Mutating a nanobody against holo-[acyl-carrier-protein] synthase

The target is bacterial holo-[acyl-carrier-protein] synthase.

Target sequence: MEIGVDCIPISRFKNIEKNKNLLKKIFTEKEMEYCLKRKPSKQHFAVRFAAKEAILKALYPLNIILPLNQIEILNQEKTGQPYVNIKNLPKKLNIKLSLSHAGNMAIAHALIYK

Starting nanobody, numbered sequentially along the chain: QVQLQESGGGLVQAGGSLRLSCAGSGRTEDIAQMAWFRQAPGKEREFVSSIRLVFGTTVYRDSVKGRFTIARDNAANAVYLQMNSLKPEDTAVYYCAALVFFLSGPYWGQGTQVTVSS

Predicted complex (target, then binder):
Amino acid sequence: MEIGVDCIPISRFKNIEKNKNLLKKIFTEKEMEYCLKRKPSKQHFAVRFAAKEAILKALYPLNIILPLNQIEILNQEKTGQPYVNIKNLPKKLNIKLSLSHAGNMAIAHALIYK
Amino acid sequence: QVQLQESGGGLVQAGGSLRLSCAGSGRTEDIAQMAWFRQAPGKEREFVSSIRLVFGTTVYRDSVKGRFTIARDNAANAVYLQMNSLKPEDTAVYYCAALVFFLSGPYWGQGTQVTVSS
């Protein structure tokens, strides 16, 4: 069982939607579509970035590294529950997320188990 | 395709310092992050440190925090690992890794031996 946490200022994402090249390096098309529909978009991008970082921190002890845009953070349509989609994960792993933001901070917690 | 070449390994006394370098060549414009892993004899390869292009975020294995510093030279697409206060348990082959945007799997260097004697 592996755990990862990340915390990042939302203000780092203040003008992210103006930088399309950066968005494509970090986020998938589905993630960008979700975040850009929401105003302001910055907290939604920030919490997904924190989630990808938390997941990577939990993957490092398993000797797994992935590009940020290959870790897709989506939401269940009915419940809004966050979930993770990763195409090229070399092992079968279960990933649970908890996401939150308050003030200028976004936080994500990832739990990874077999 | 990215090729990685490590350098800077060697023999050092406990408490000493070494600086590892990893130079990337080939299609380096797509590198998303660079990392160091290490493997001691009879042990699995383990994560040491990483640095990302985005925001320059660094991560360290707990056992090296405060002793090791990772830095990237953006102009050279190179990464460095400054290793201070070395301990015998830091003895390992150190591997550089690079992960590119939109591609699976990391690219690995050949490794450089670090030996810390007591």

All structures here are computed, and each outcome comes from comparing predicted interfaces, with nothing measured in the lab.

1. R52F+F55P+A97L sharply reduces predicted binding relative to the starting nanobody, our first reference. In the reference, binder R52 forms a salt bridge with target E53 and a hydrogen bond with Y60, while binder F55, also in CDR2, nestles among target I8, R12, F13 and F49. The variant cannot be placed reliably. Proline may strip away hydrophobic contact or distort the loop, but no mutation is isolated.

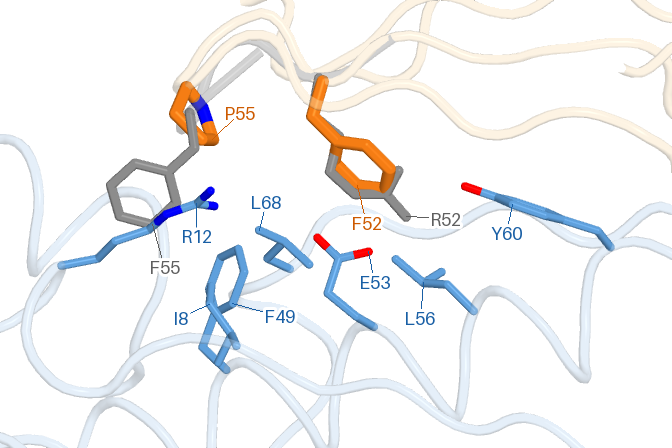
R52F+F55P overlaid on the reference pose near target F49, E53 and Y60, with old side chains gray, new ones orange and target residues blue. Each close-up shows one of several predicted models, with close polar atoms joined by dashes; a bond that most other predictions lack is treated as absent in the text.

2. With S104D+P106G, predicted binding is essentially unchanged. The original CDR3 residues only graze target Q70 and I65, respectively. Aspartate adds a hydrogen bond to target N88 and glycine loses touch with the target, for no net benefit.

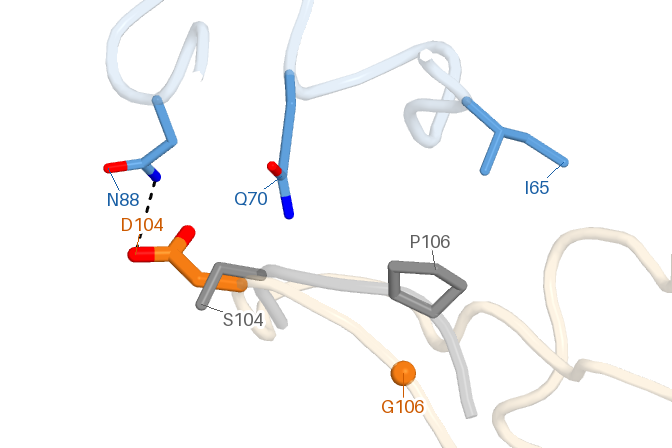
S104D+P106G with target I65, Q70 and N88.

3. V59R+L99H greatly reduces predicted binding. Binder V59 normally rests against target K57 and Y60, and binder L99 against target I65, L66 and P67. The new pose is uncertain, but arginine beside a lysine and a polar ring in a hydrophobic patch are both plausible liabilities.

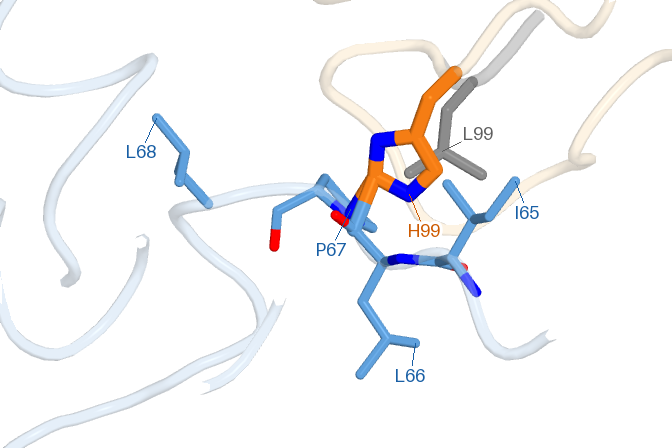
L99H beside target I65, L66, P67 and L68.

4. F102H leaves predicted binding about the same. The CDR3 phenylalanine leans on target N69, whereas histidine finds no lasting partner, so that contact seems dispensable.

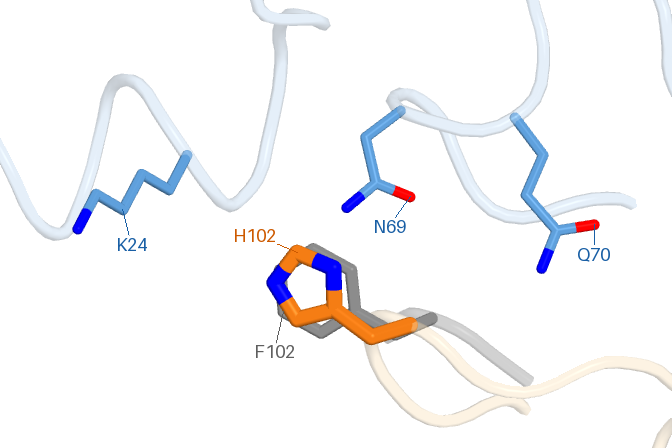
F102H near target K24, N69 and Q70.

5. For S50R+F55Y, predicted binding is strongly reduced. Binder S50 in CDR2 originally hydrogen-bonds to target Y60, and arginine may be too large for that spot. Tyrosine also brings a hydroxyl into the largely nonpolar surroundings of binder F55. Without a dependable pose, either explanation remains possible.

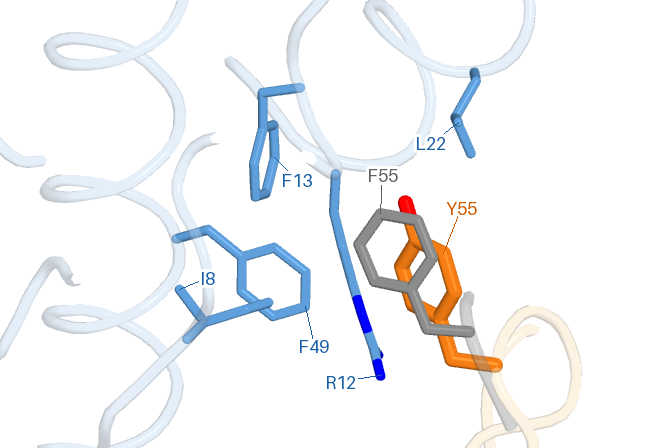
F55Y among target I8, R12, F13, L22 and F49.

6. S104H makes no real difference to predicted binding. Serine's faint contact with target Q70 disappears and histidine forms no stable replacement, while binder R52 picks up target L56. Position 104 looks peripheral.

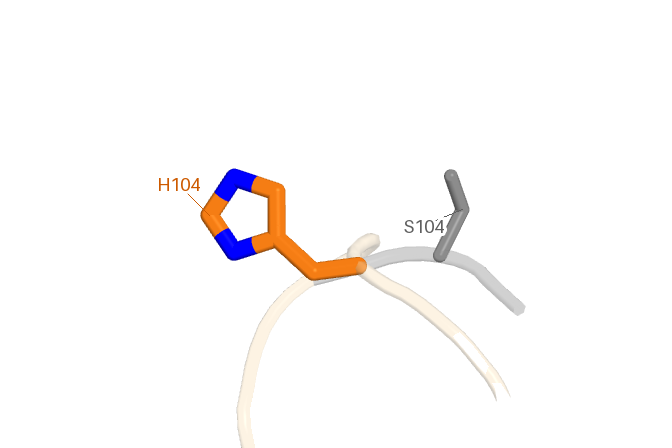
S104H with the old binder overlaid on the new pose and no target residue close enough to draw.

7. Predicted binding holds steady with F55M+F102S+L103I. Methionine keeps contact with target F13 and F49, reaches L22 and I26, and makes a backbone hydrogen bond to R12. A flexible hydrophobic chain can apparently stand in for the ring. The two mutated CDR3 residues let go of target N69 and Q70.

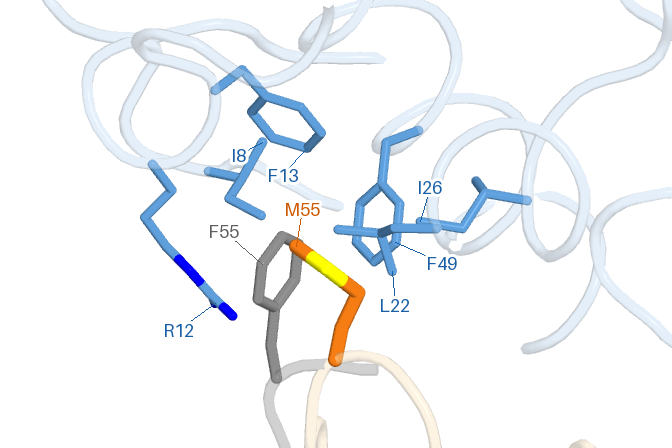
F55M among target R12, F13, L22, I26 and F49.

8. S50L+R52K+P106K reduces predicted binding. It replaces two binder side chains that hydrogen-bond to target Y60 and puts a charge near hydrophobic target I65. The complex is too uncertain to reveal new contacts, so the blame cannot be divided.

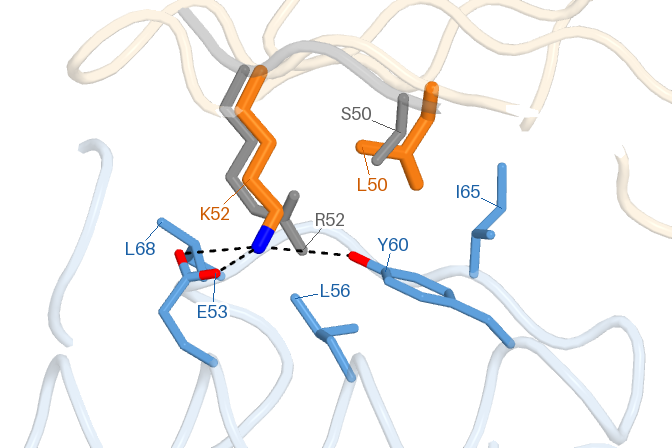
S50L+R52K near target E53, Y60 and L68.

9. R52L alone leaves predicted binding unchanged. Leucine gives up the salt bridge to target E53 and the hydrogen bond to Y60 but still lies against E53 and L68, and binder T57 gains contact with target E53. Losing arginine's polar bonds is therefore unlikely, by itself, to explain variants 1 and 8.

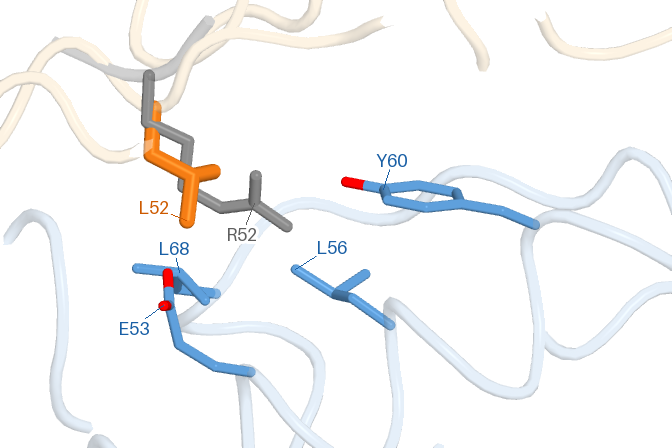
R52L with target E53, L56, Y60 and L68.

10. S50T+V54Y+L99K brings a large reduction in predicted binding, and no trustworthy pose emerges. Binder V54 ordinarily fits against target L22, I26 and F49, where tyrosine may be too bulky. Lysine at binder position 99 would press a charge against a hydrophobic loop, and threonine could disturb the bond to target Y60.

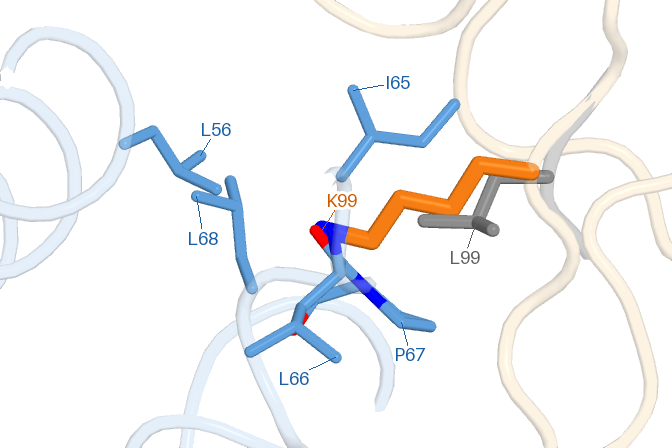
L99K overlaid on the reference pose beside target I65, L66 and P67.

11. L103E improves predicted binding, and this variant becomes the reference. Both leucine and glutamate make a backbone hydrogen bond to target Q70, so the contacts do not explain the gain. This CDR3 position may simply suit a polar side chain.

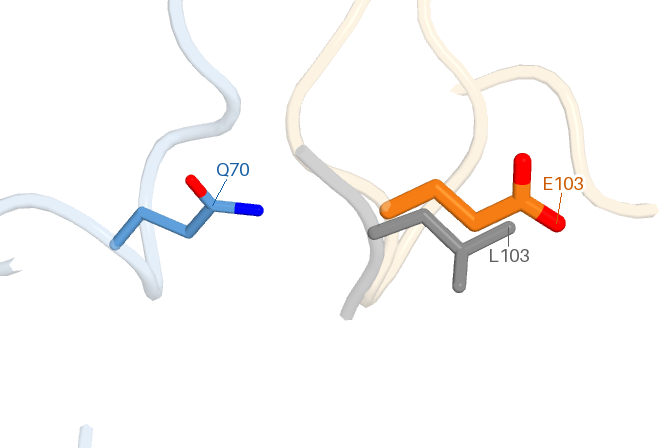
L103E next to target Q70.

12. With L99A+F102N, predicted binding is greatly improved, and both mutations join the reference. Alanine retains leucine's contacts with target I65, L66 and P67, while asparagine leaves target N69 and just brushes Q70. CDR1 now engages: binder A32 meets target P67, and binder Q33 touches target I65 and hydrogen-bonds to the L66 backbone. Binder F47 and F55 lose their links to target N63 and I8, respectively. The smaller residue at 99 may let the target loop settle closer to CDR1, though neither mutation is tested alone.

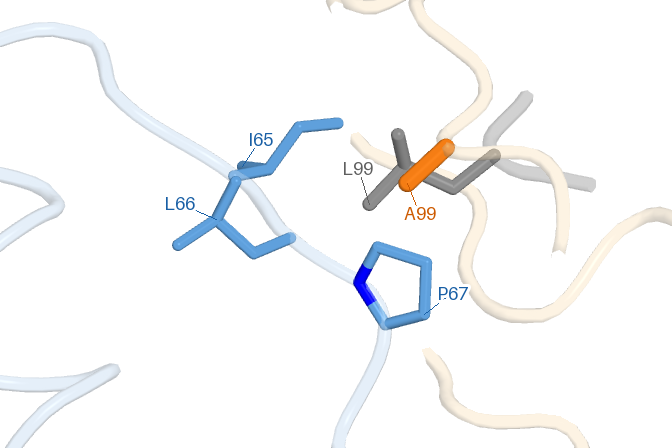
L99A against target I65, L66 and P67.

13. L53G has little effect on predicted binding. Removing this CDR2 side chain ends its contact with target K25, which seems to contribute little.

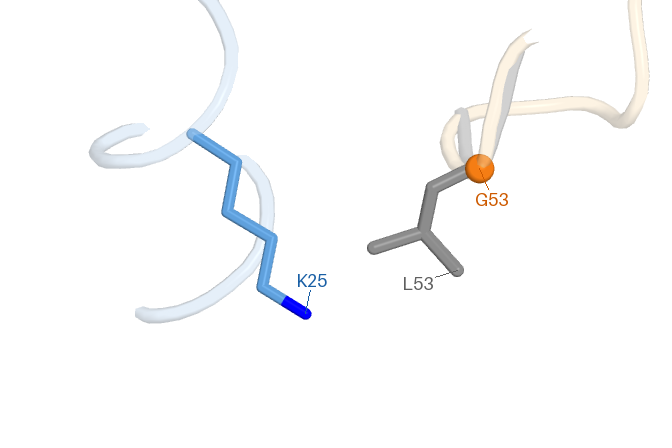
L53G beside target K25.

14. R52L, now on the updated reference, again leaves predicted binding unchanged. Leucine trades arginine's polar bonds for nonpolar contact with target L68 and stays against L56. Binder T57 gains a hydrogen bond to target E53, perhaps compensating, while binder Q33 loses its bond to target L66.

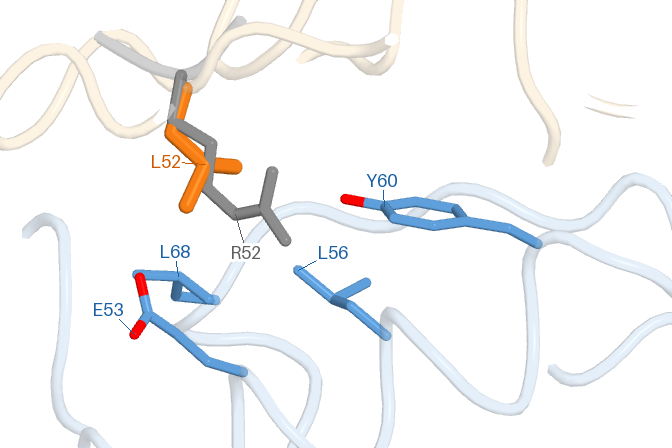
R52L among target E53, L56, Y60 and L68.

15. Q33N+R52L+F101L yields about the same predicted binding as the reference. Binder N33 keeps the hydrogen bond to the target L66 backbone but lacks glutamine's bond to Y60. At binder position 101, phenylalanine spans target K25, P67 and N69, whereas leucine reaches only K25. The interface appears to tolerate this trimming.

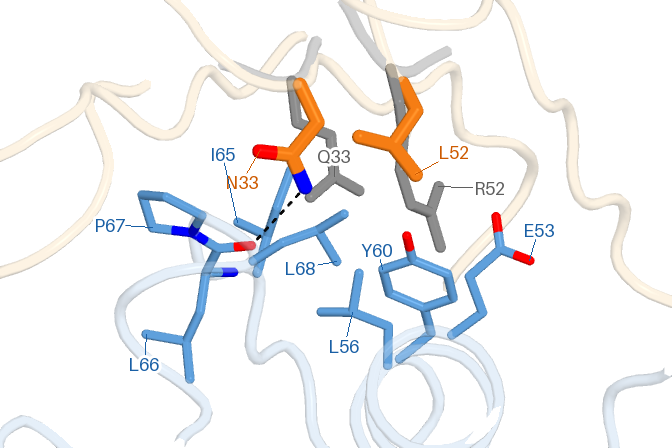
Q33N+R52L near target E53, Y60, I65, L66 and L68.

16. R52L+L53F+T57R improves predicted binding, and all three mutations carry forward. Where binder T57 only skims target E53, arginine forms salt bridges with target D6 and E53, hydrogen-bonds to the C7 backbone and lies along I8. These gains plausibly outweigh repulsion from nearby target R12. Binder L52 rests on target E53 and L68, and binder F53 has no steady partner. Since R52L alone is neutral, T57R is the likeliest contributor, although it is not isolated and may depend on its companions.

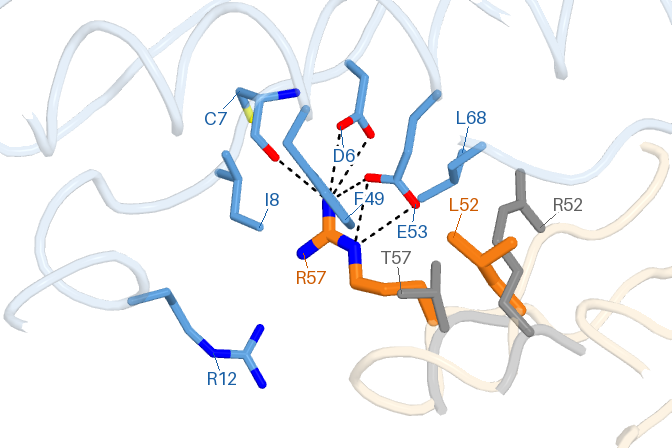
R52L+T57R with target D6, C7, I8, R12, E53 and L68.

17. After E103N, predicted binding is effectively unchanged. Asparagine stays against target Q70 without the backbone hydrogen bond. This suggests that the earlier gain at binder position 103 owes more to polarity than to negative charge.

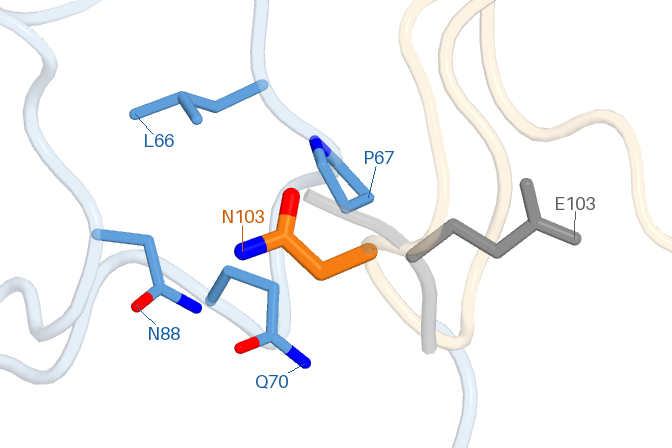
E103N near target P67, Q70 and N88.

18. R57I+A97L+F101D reduces predicted binding. Isoleucine touches target F49 but cannot replace arginine's salt bridges to D6 and E53. Binder L97 meets target I65, and binder D101 pairs with target K25 while giving up P67 and N69. Binder framework residue R45 also loses its hold on target N63. The missing arginine network is a reasonable suspect, but the other changes may share the cost.

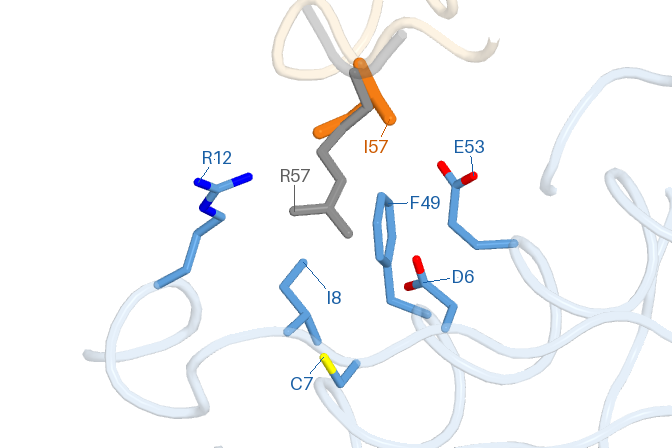
R57I near target D6, I8, F49 and E53.

The best design is variant 16, which carries R52L+L53F+T57R+L99A+F102N+L103E. Its predicted binding is greatly improved over the start.

Final sequence: QVQLQESGGGLVQAGGSLRLSCAGSGRTEDIAQMAWFRQAPGKEREFVSSILFVFGRTVYRDSVKGRFTIARDNAANAVYLQMNSLKPEDTAVYYCAAAVFNESGPYWGQGTQVTVSS

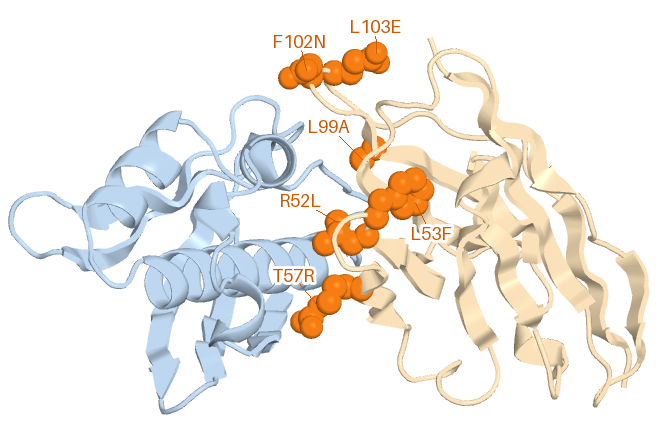
The final complex, with the target pale blue, the binder pale orange and side chains that differ from the start as orange spheres.

The predictions favor a binder that fits closely around the target loop from N63 to P67. That means a small nonpolar residue at binder position 99, supported by A32, Q33 and A35 in CDR1 and by F37 and R45 in the framework. Nearby, binder position 103 does better with a polar side chain, either glutamate or asparagine.

In CDR2, the predictions favor hydrophobic residues facing target F13, L22, I26 and F49: valine at binder position 54 and phenylalanine or methionine at 55. Arginine at 57, alongside leucine at 52, suits the target's acidic D6 and E53. Binder S50 and V59, helped by framework F47, surround target Y60. Binder positions 53, 102 and 104 are more forgiving.

The changes to avoid are replacing binder S50, or introducing histidine or lysine at 99, proline or tyrosine at 55, tyrosine at 54, isoleucine at 57, arginine at 59 or leucine at 97. Each appears only in combinations with reduced predicted binding, so its individual cost remains uncertain.